Interviewer: The target is the ESAT-6-like protein EsxB from Corynebacterium: MSQGFKTEADVMRNTAHRVDDTNQEVSAELSRLRSIVDGVRASWEGTAQVSFDNLMQRWDASAKGLQDALQSISDNIRGNATSFENVEADNQSAFSAVGGQGLAL

The starting minibinder is: MSRFRRQVSRQLRRLERERRRLLADAKDIVEEAKRGSKFFGPLVEEIDRLERKVRAAARRAARAAR

Predicted complex (target, then binder):
């Protein structure tokens, strides 16, 4: 019965929240993977440590890029939800009966 | 709506590129580990879990664009 109080902006924000939750799960998996890699590195001797250090730097950059992409998606969804709400508020403030559900574009 | 769709589609392509880079880096780490460690099995399993979670994130984002 609560669907009558959910707006499109609320649905968008719920979706962005779910993307954020998944991004946190990805962050946890990245941290666990980093711990495993650190353990493998610690058991390694010789020139292999230099190779791991280079790989770890690349991996850290790629992990940040992935998380930034997910954050940008959720930010875009939230920005669109806010734009939708601003159009709805402007329509209500104008007291235009014919424009109550009007498209702002 | 088409501007929103284009923006999210652009970010989904970026996410796919970053996923590919991350997984390629993970494969390089596995190959290096194989050269001198017997402990690469848990690393492979964790990479598989990461891949599944990143794909789930991509599917959620794609639904938001529909």
């Amino acid at each position: 019965m609560s669907q009558g109080f959910k707006t499109e902006a609320d649905v968008m924000r719920n979706t962005a929240h779910r993307v954020d939750d998944t991004n946190q799960e990805v962050s946890a998996e990245l941290s666990r993977l980093r711990s495993i890699v650190d353990g493998v590195r610690a058991s390694w001797e010789g020139t292999a440590q230099v190779s791991f250090d280079n790989l770890m730097q690349r991996w850290d950059a790629s992990a940040k890029g992935l998380q930034d992409a997910l954050q940008s998606i959720s930010d875009n969804i939230r920005g669109n939800a806010t734009s939708f709400e601003n159009v709805e508020a402007d329509n209500q403030s104008a007291f235009s009966a014919v424009g109550g559900q009007g498209l702002a574009l | 709506m088409s501007r929103f769709r284009r923006q999210v589609s652009r970010q989904l392509r970026r996410l796919e590129r970053e996923r590919r880079r991350l997984l390629a880096d993970a494969k390089d780490i596995v190959e290096e580990a194989k050269r001198g460690s017997k402990f690469f099995g848990p690393l492979v399993e964790e990479i598989d879990r990461l891949e599944r979670k990143v794909r789930a994130a991509a599917r959620r984002a794609a639904r938001a664009a529909r």

All structures and outcomes here come from computation, not from experiment.

The first step is Glu51Asp, in the binder's second helix. What happens?

Designer: Glu51 has no stable contact with the target, yet shortening it is predicted to improve binding. Asp51 makes no contact either, although the binder's neighbouring Leu50 now rests against target Glu29. The effect may be indirect. Asp51 is carried forward in the incumbent, the best design so far.

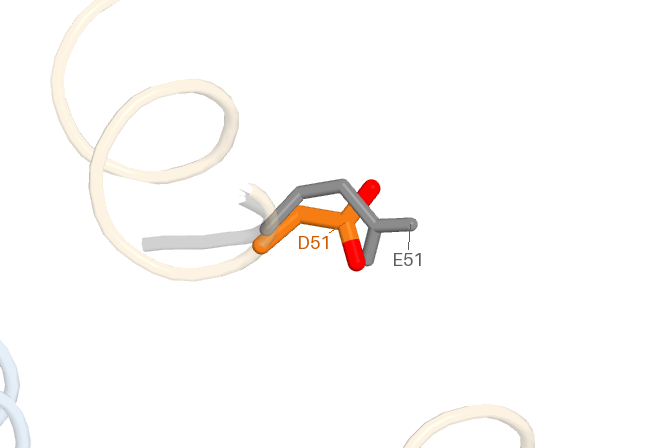
Glu51Asp, with the old side chain in gray and the new in orange; target residues, blue in these close-ups, are too distant to appear here. Here and below, any dashes link polar atoms that lie close in one sampled model; the description keeps to bonds found in a majority of the models.

Interviewer: What about Gln7Ile, in the first helix?

Designer: Gln7 only grazes target Asn76. The mutation is predicted to be harmless, with no real gain. Isoleucine grazes the same residue, so its hydrophobic surface probably finds little to cover. The incumbent stays.

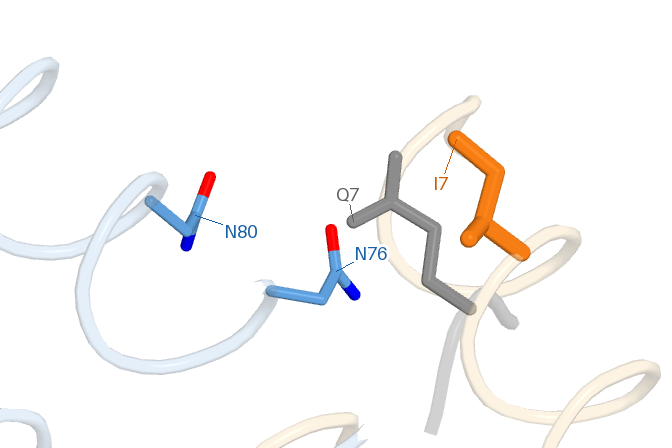
Gln7Ile beside target Asn76 and Asn80.

Interviewer: And Pro42Glu, in the second helix?

Designer: Pro42 lightly brushes target Ile36. With glutamate, the modelled interface deteriorates sharply. Glu42 lies against Ile36, but binder Ser37 loses its hydrogen bond to target Ser43. Proline's rigid backbone may help shape the junction between the loop and this helix, and it is retained.

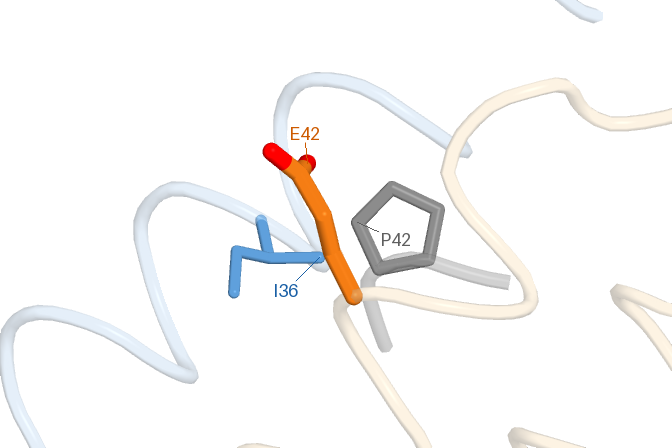
Pro42Glu next to target Ile36.

Interviewer: How does Gln11Thr/Ala26Met/Glu46Arg fare?

Designer: In the first helix, Gln11 touches target Ile73 and Asn76, and Ala26 touches target Trp59. In the second, Glu46 forms a salt bridge with target Arg32 and meets Leu33 and Ile36, close to the like-charged Glu29. The combination is strongly disfavored by the calculation and is dropped.

Arg46 pairs with target Glu29 but faces the positive Arg32, exchanging one repulsion for another. Thr11 trades target Asn76 for Ser72, and Met26 stays on Trp59. Binder Asp25, Ser37 and Ile47 also lose contacts, so no single mutation can be blamed.

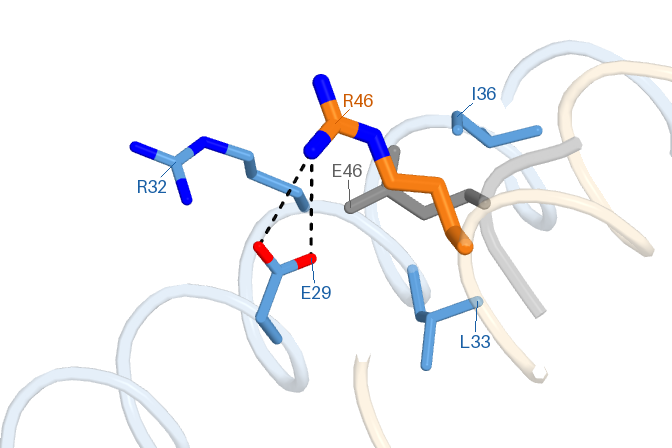
Glu46Arg among target Glu29, Arg32, Leu33 and Ile36.

Interviewer: What comes of Met1His/Phe39Val/Leu50Tyr?

Designer: Met1, at the binder's tip, grazes target Glu8. Phe39, in the loop, touches target Ser43, and Leu50, in the second helix, meets target Glu29 and Leu30. This step is predicted to impair binding severely and is discarded. The binder can no longer be placed reliably on the target, so there are no new contacts to explain the result.

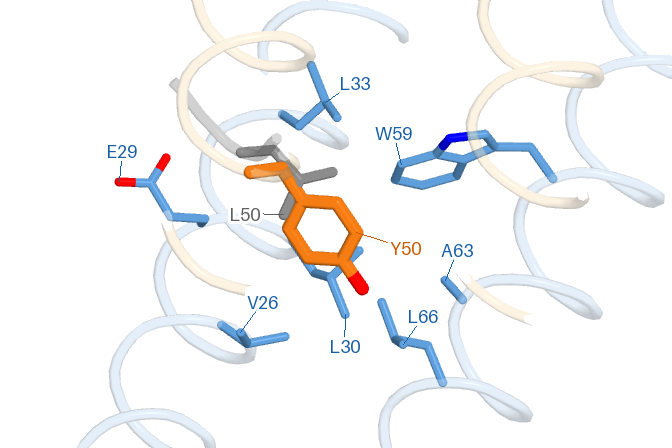
Leu50Tyr with nearby target residues, including Glu29, Leu30 and Trp59.

Interviewer: And Met1Asp/Glu32Ala?

Designer: Met1 brushes target Glu8, while Glu32, in the first helix, lies against target Trp44, Phe52 and Leu55. The pair is predicted to be harmful and is not kept. Asp1 has no lasting contact, Ala32 no longer reaches Leu55, and binder Ser37 loses its hydrogen bond. Glutamate's carbon chain may be useful cover for this hydrophobic patch, though either mutation could be responsible.

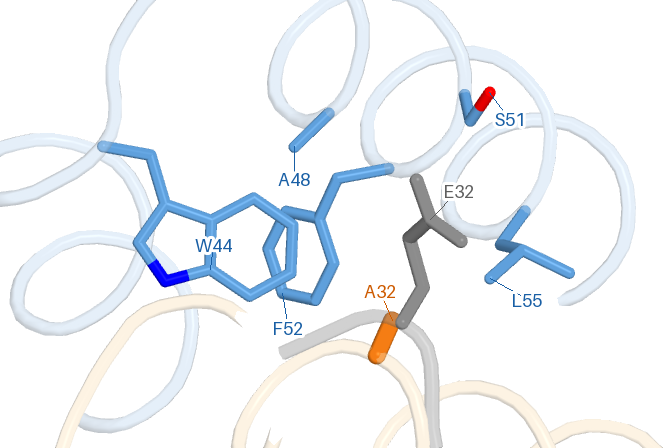
Glu32Ala facing target Trp44, Phe52 and Leu55.

Interviewer: What does Gln7His/Ala56Thr do?

Designer: Both original residues are peripheral: Gln7 skims target Asn76, and Ala56, in the second helix, skims target Thr22. The modelled interface deteriorates greatly, so the incumbent stands. His7 sits more fully against Asn76, and Thr56 has no stable contact. These small shifts do not explain so large a loss.

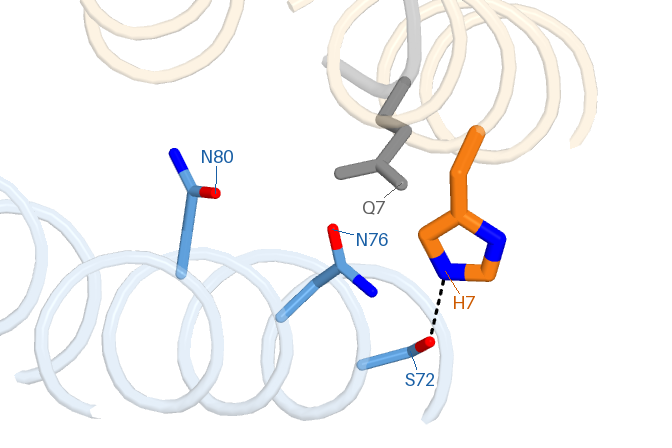
Gln7His near target Ser72, Asn76 and Asn80.

Interviewer: How about Pro42Glu/Glu46Ala?

Designer: Pro42 brushes target Ile36, and Glu46 pairs with target Arg32 while touching Leu33 and Ile36. The calculation disfavors this step, and it is dropped. Glu42 rests on Ile36, while Ala46 keeps only Leu33, losing both the salt bridge and the repulsion from target Glu29. Pro42Glu alone does more damage, so this is no evidence that Glu46 is essential.

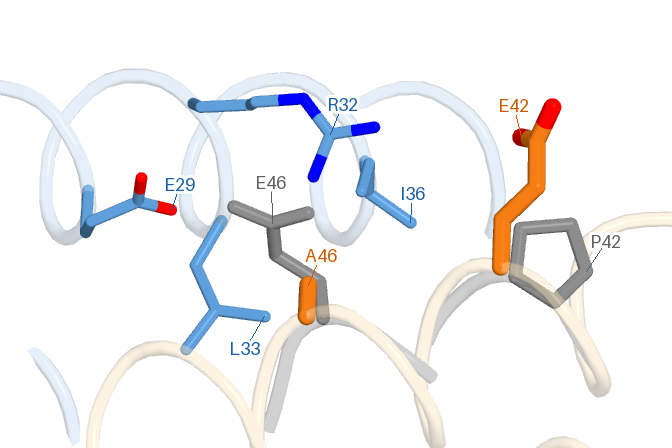
Pro42Glu/Glu46Ala with target Glu29, Arg32, Leu33 and Ile36.

Interviewer: And Val8Leu/Arg60Ile?

Designer: Val8, in the first helix, just reaches target Asn76. Arg60, in the second, forms a hydrogen bond with target Thr22 but sits near the positive target Arg18. The modelled interface improves, and both mutations join the incumbent. Leu8 meets target Ile73, and Ile60 lies against target Arg18 and Val19. Added hydrophobic contact and relief of repulsion plausibly outweigh losing the hydrogen bond and the contact between binder Ala64 and target Thr15. The two contributions cannot be separated.

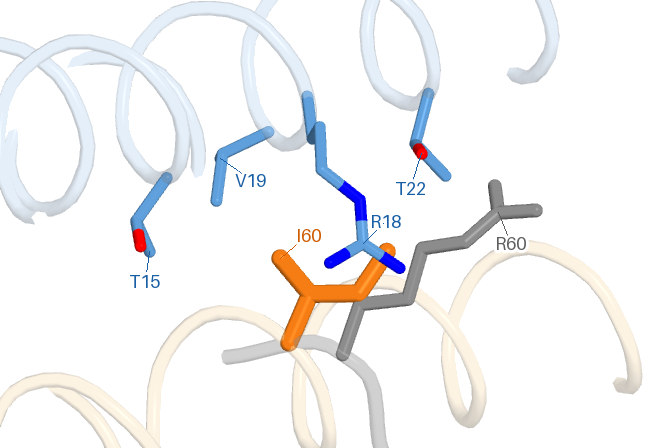
Arg60Ile beside target Thr15, Arg18, Val19 and Thr22.

Interviewer: What happens with Ala57Leu/Ala64Leu, both in the second helix?

Designer: Ala57 touches target Thr22, and Ala64 touches target Met12 and Ile77. Predicted binding is about the same, so neither is adopted. Leu57 adds target Val19 and Leu70, and Leu64 adds target Thr15. However, binder Leu15 loses target Leu66 and binder Ala26 loses target Trp59, which may cancel the gains.

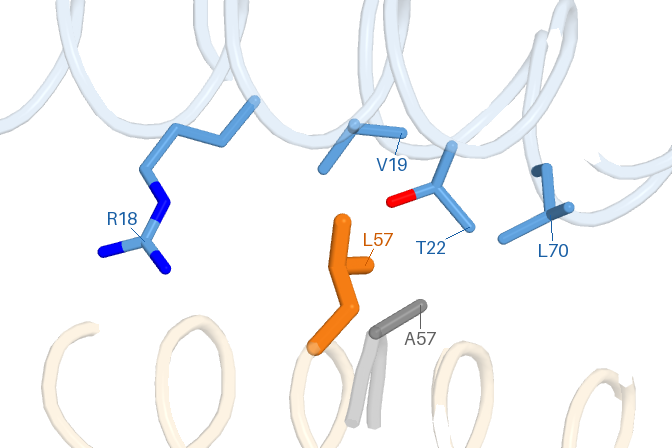
Ala57Leu among target Arg18, Val19, Thr22 and Leu70.

Interviewer: And Glu18Arg/Leu22Phe, in the first helix?

Designer: Glu18 lies over target Gly65 and Leu66, and Leu22 against target Trp59, Ser62 and Ala63. The calculation is indifferent, and the incumbent stays. The new arginine adds a hydrogen bond to the backbone of Gly65, Phe22 extends to target Leu30 and Leu66, and binder Leu12 gains target Ile73. Again, contacts lost by binder Leu15 and Ala26 may offset this.

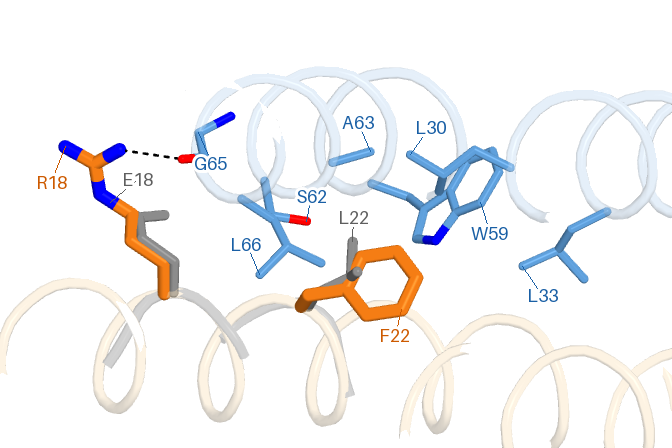
Glu18Arg/Leu22Phe with target residues including Leu30, Trp59, Gly65 and Leu66.

Interviewer: What does Leu22Phe do alone?

Designer: Starting from the same contacts with target Trp59, Ser62 and Ala63, it is predicted to be neutral and is not kept. The ring again adds target Leu30 and Leu66, but binder Leu15 loses Leu66 and binder Ala64 loses target Ile77. The larger side chain seems to fit, but mostly redistributes the packing.

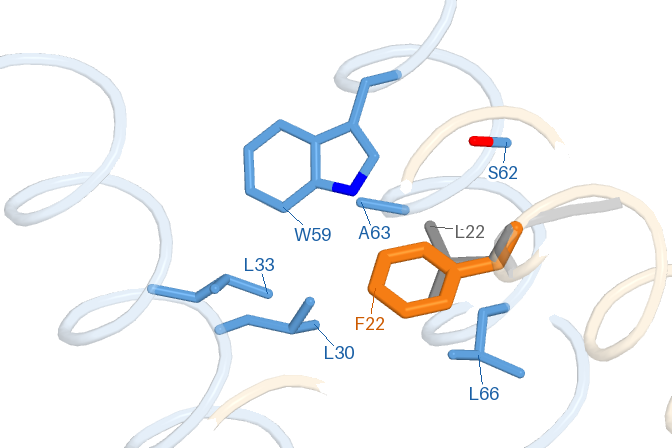
Leu22Phe among target Leu30, Leu33, Trp59, Ser62, Ala63 and Leu66.

Interviewer: How does Phe4Leu fare?

Designer: Phe4, early in the first helix, spans target Met12, Asn76, Ile77 and Asn80. Leucine is predicted to impair binding. It keeps only Asn80, and binder Gln11 loses its contact with target Ile73 and its hydrogen bonds to target Asn76 and the Ser72 backbone. The broad ring probably steadies this end of the helix, and it stays.

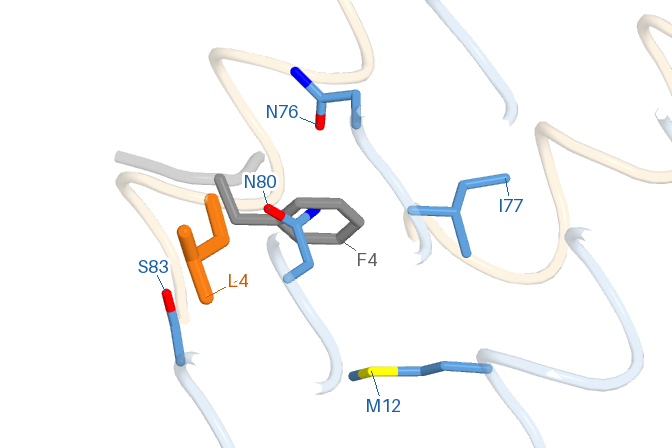
Phe4Leu near target Met12, Asn76, Ile77 and Asn80.

Interviewer: What about Ile29Thr, further along that helix?

Designer: Ile29 sits against target Phe52, Met56 and Trp59. The mutation is disfavored by the calculation, so isoleucine remains. Thr29 keeps Phe52 and finds target Val37, but gives up Met56 and Trp59, while binder Leu22 and Asp25 also lose contacts. A smaller side chain with a hydroxyl group likely suits this hydrophobic patch poorly.

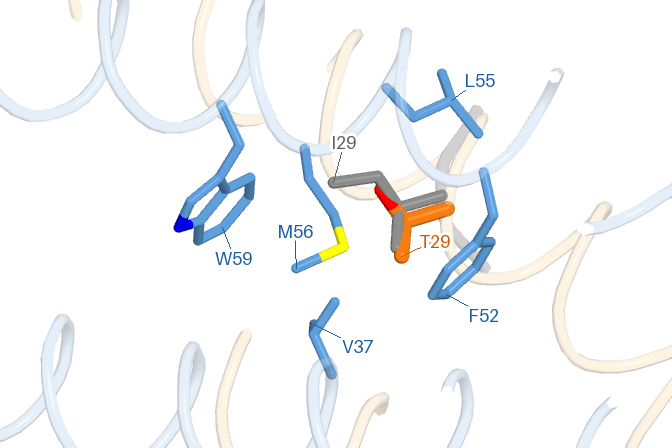
Ile29Thr with target Val37, Phe52, Leu55, Met56 and Trp59.

Interviewer: And Pro42Tyr?

Designer: Pro42 has only its glancing contact with target Ile36. Tyrosine is predicted to be very harmful and is rejected, even though it rests on Ile36 and binder Leu43 gains target Val37. Both a charged and an aromatic replacement add contact yet fare badly, suggesting that proline matters for backbone shape.

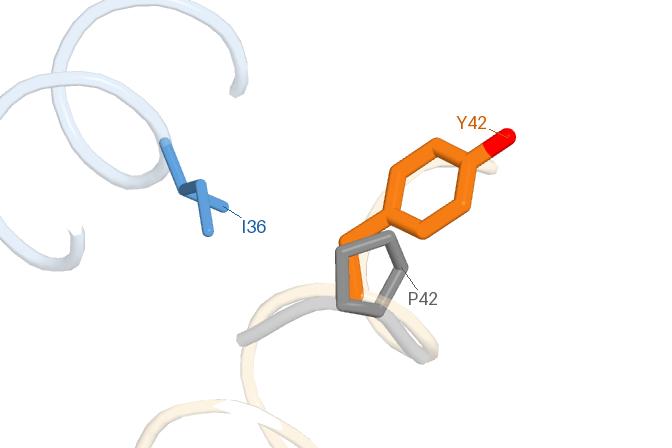
Pro42Tyr next to target Ile36.

Interviewer: What comes of Leu50Phe?

Designer: In the incumbent, Leu50 nestles among target Val26, Glu29, Leu30, Leu33 and Trp59. The modelled interface deteriorates, and leucine stays. Phe50 keeps most of those neighbours but exchanges Trp59 for target Leu66. Perhaps a flat, rigid ring fits this space less well than a branched chain.

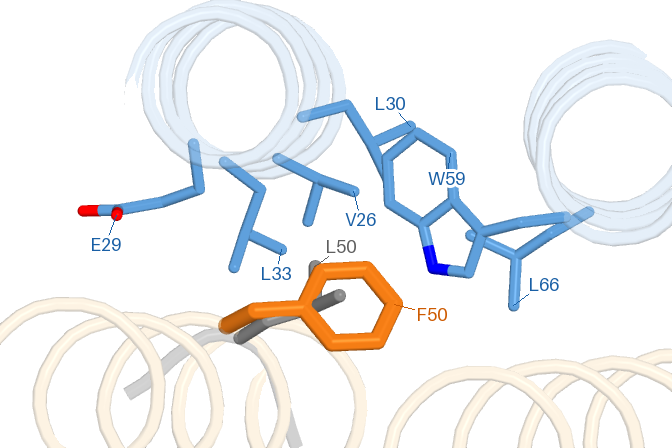
Leu50Phe among target Val26, Glu29, Leu30, Leu33, Trp59 and Leu66.

Interviewer: And Leu50Asn?

Designer: This replaces the same leucine, which reaches from target Val26 to Trp59. It too is predicted to impair binding and is dropped. Asn50 holds only target Glu29 and Leu30, and binder Ala26 loses Trp59. Asparagine is close to leucine in size but polar, so the two steps suggest that both shape and hydrophobicity count here.

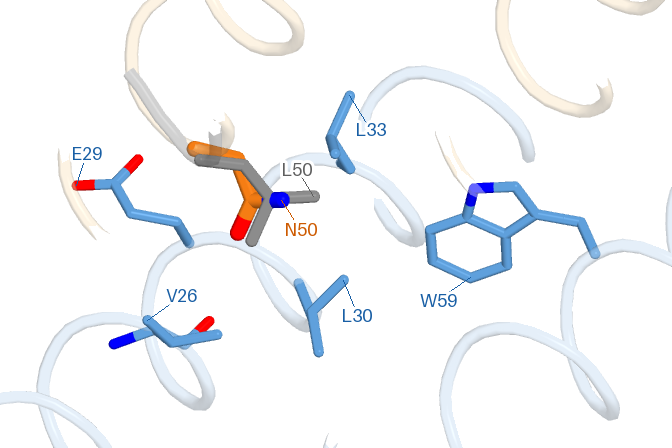
Leu50Asn among target Val26, Glu29, Leu30, Leu33 and Trp59.

Interviewer: What does Leu22Phe/Ala57Phe/Arg63Gly do?

Designer: Leu22 touches target Trp59, Ser62 and Ala63, and Ala57 touches target Thr22. Arg63, late in the second helix, lies near the like-charged target Arg18. The combination is favored by the calculation and becomes the incumbent.

Phe22 adds target Leu30 and Leu66, while Phe57 spreads across target Val19, Thr22, Asn23, Leu70 and Ile73. Gly63 makes no contact, and the repulsion is gone. Binder Leu12 gains Ile73, though binder Leu15, Ala26 and Leu50 shed contacts. Since Leu22Phe alone is neutral, the gain may come from the ring at 57, the charge removed at 63, or the mutations acting together.

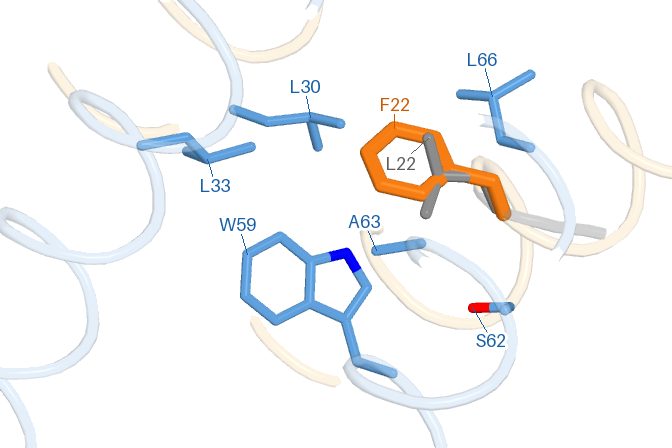
Leu22Phe with target residues including Leu30, Trp59, Ser62, Ala63 and Leu66.

Interviewer: How about Ala61Gly, in the second helix?

Designer: Ala61 only skims target Val19, Ile73 and Ile77. Predicted binding hardly changes, so the incumbent stands. Gly61 has no stable contact, and binder Arg14 gains target Ala69. The alanine's methyl group apparently contributes little.

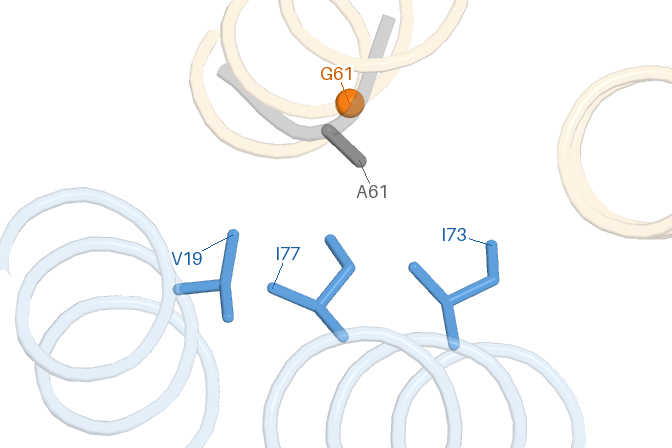
Ala61Gly near target Val19, Ile73 and Ile77.

Interviewer: Which design comes out best overall?

Designer: The one carrying Val8Leu/Leu22Phe/Glu51Asp/Ala57Phe/Arg60Ile/Arg63Gly. It is predicted to bind far better than the start, and its interface is modelled with confidence. Its sequence is: MSRFRRQLSRQLRRLERERRRFLADAKDIVEEAKRGSKFFGPLVEEIDRLDRKVRAFARIAAGAAR

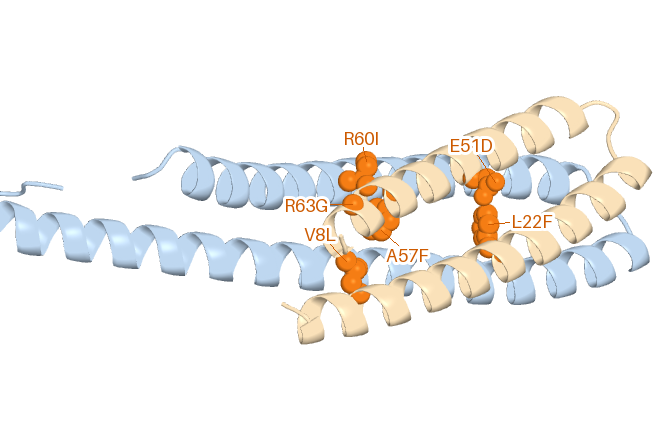
The final complex, with the target in pale blue, the binder in pale orange and the side chains that differ from the start as orange spheres.

Interviewer: So what does this target want from a binder?

Designer: The predictions favor two helices laying hydrophobic side chains along the target's helices. At one end, binder Phe4, Leu8, Leu12 and Leu15 cover the region around target Ile73 and Ile77, with a ring preferred to leucine at position 4. Nearby, binder Phe57 and Ile60 meet target Val19, though each is supported only in combination with other mutations. In the middle, binder position 22 accepts leucine or phenylalanine, and position 50 prefers leucine. Further along, position 29 favors hydrophobic isoleucine against target Phe52 and Trp59.

Polar contacts border this core in the model. Binder Gln11 forms hydrogen bonds with target Ser72 and Asn76, and binder Asp25 and Asp28 pair with target Arg58. Binder Glu46, Arg49 and Lys53 pair with target Arg32, Glu29 and Glu25, respectively, although no step isolates their value.

The predictions also favor keeping binder Pro42 and Asp51, despite their scant contact, and probably avoiding positive charge near target Arg18. They disfavor threonine at binder position 29, and either a polar amide or an aromatic ring at 50. A larger side chain is best judged by the whole modelled interface, since contacts gained locally often come with contacts lost elsewhere.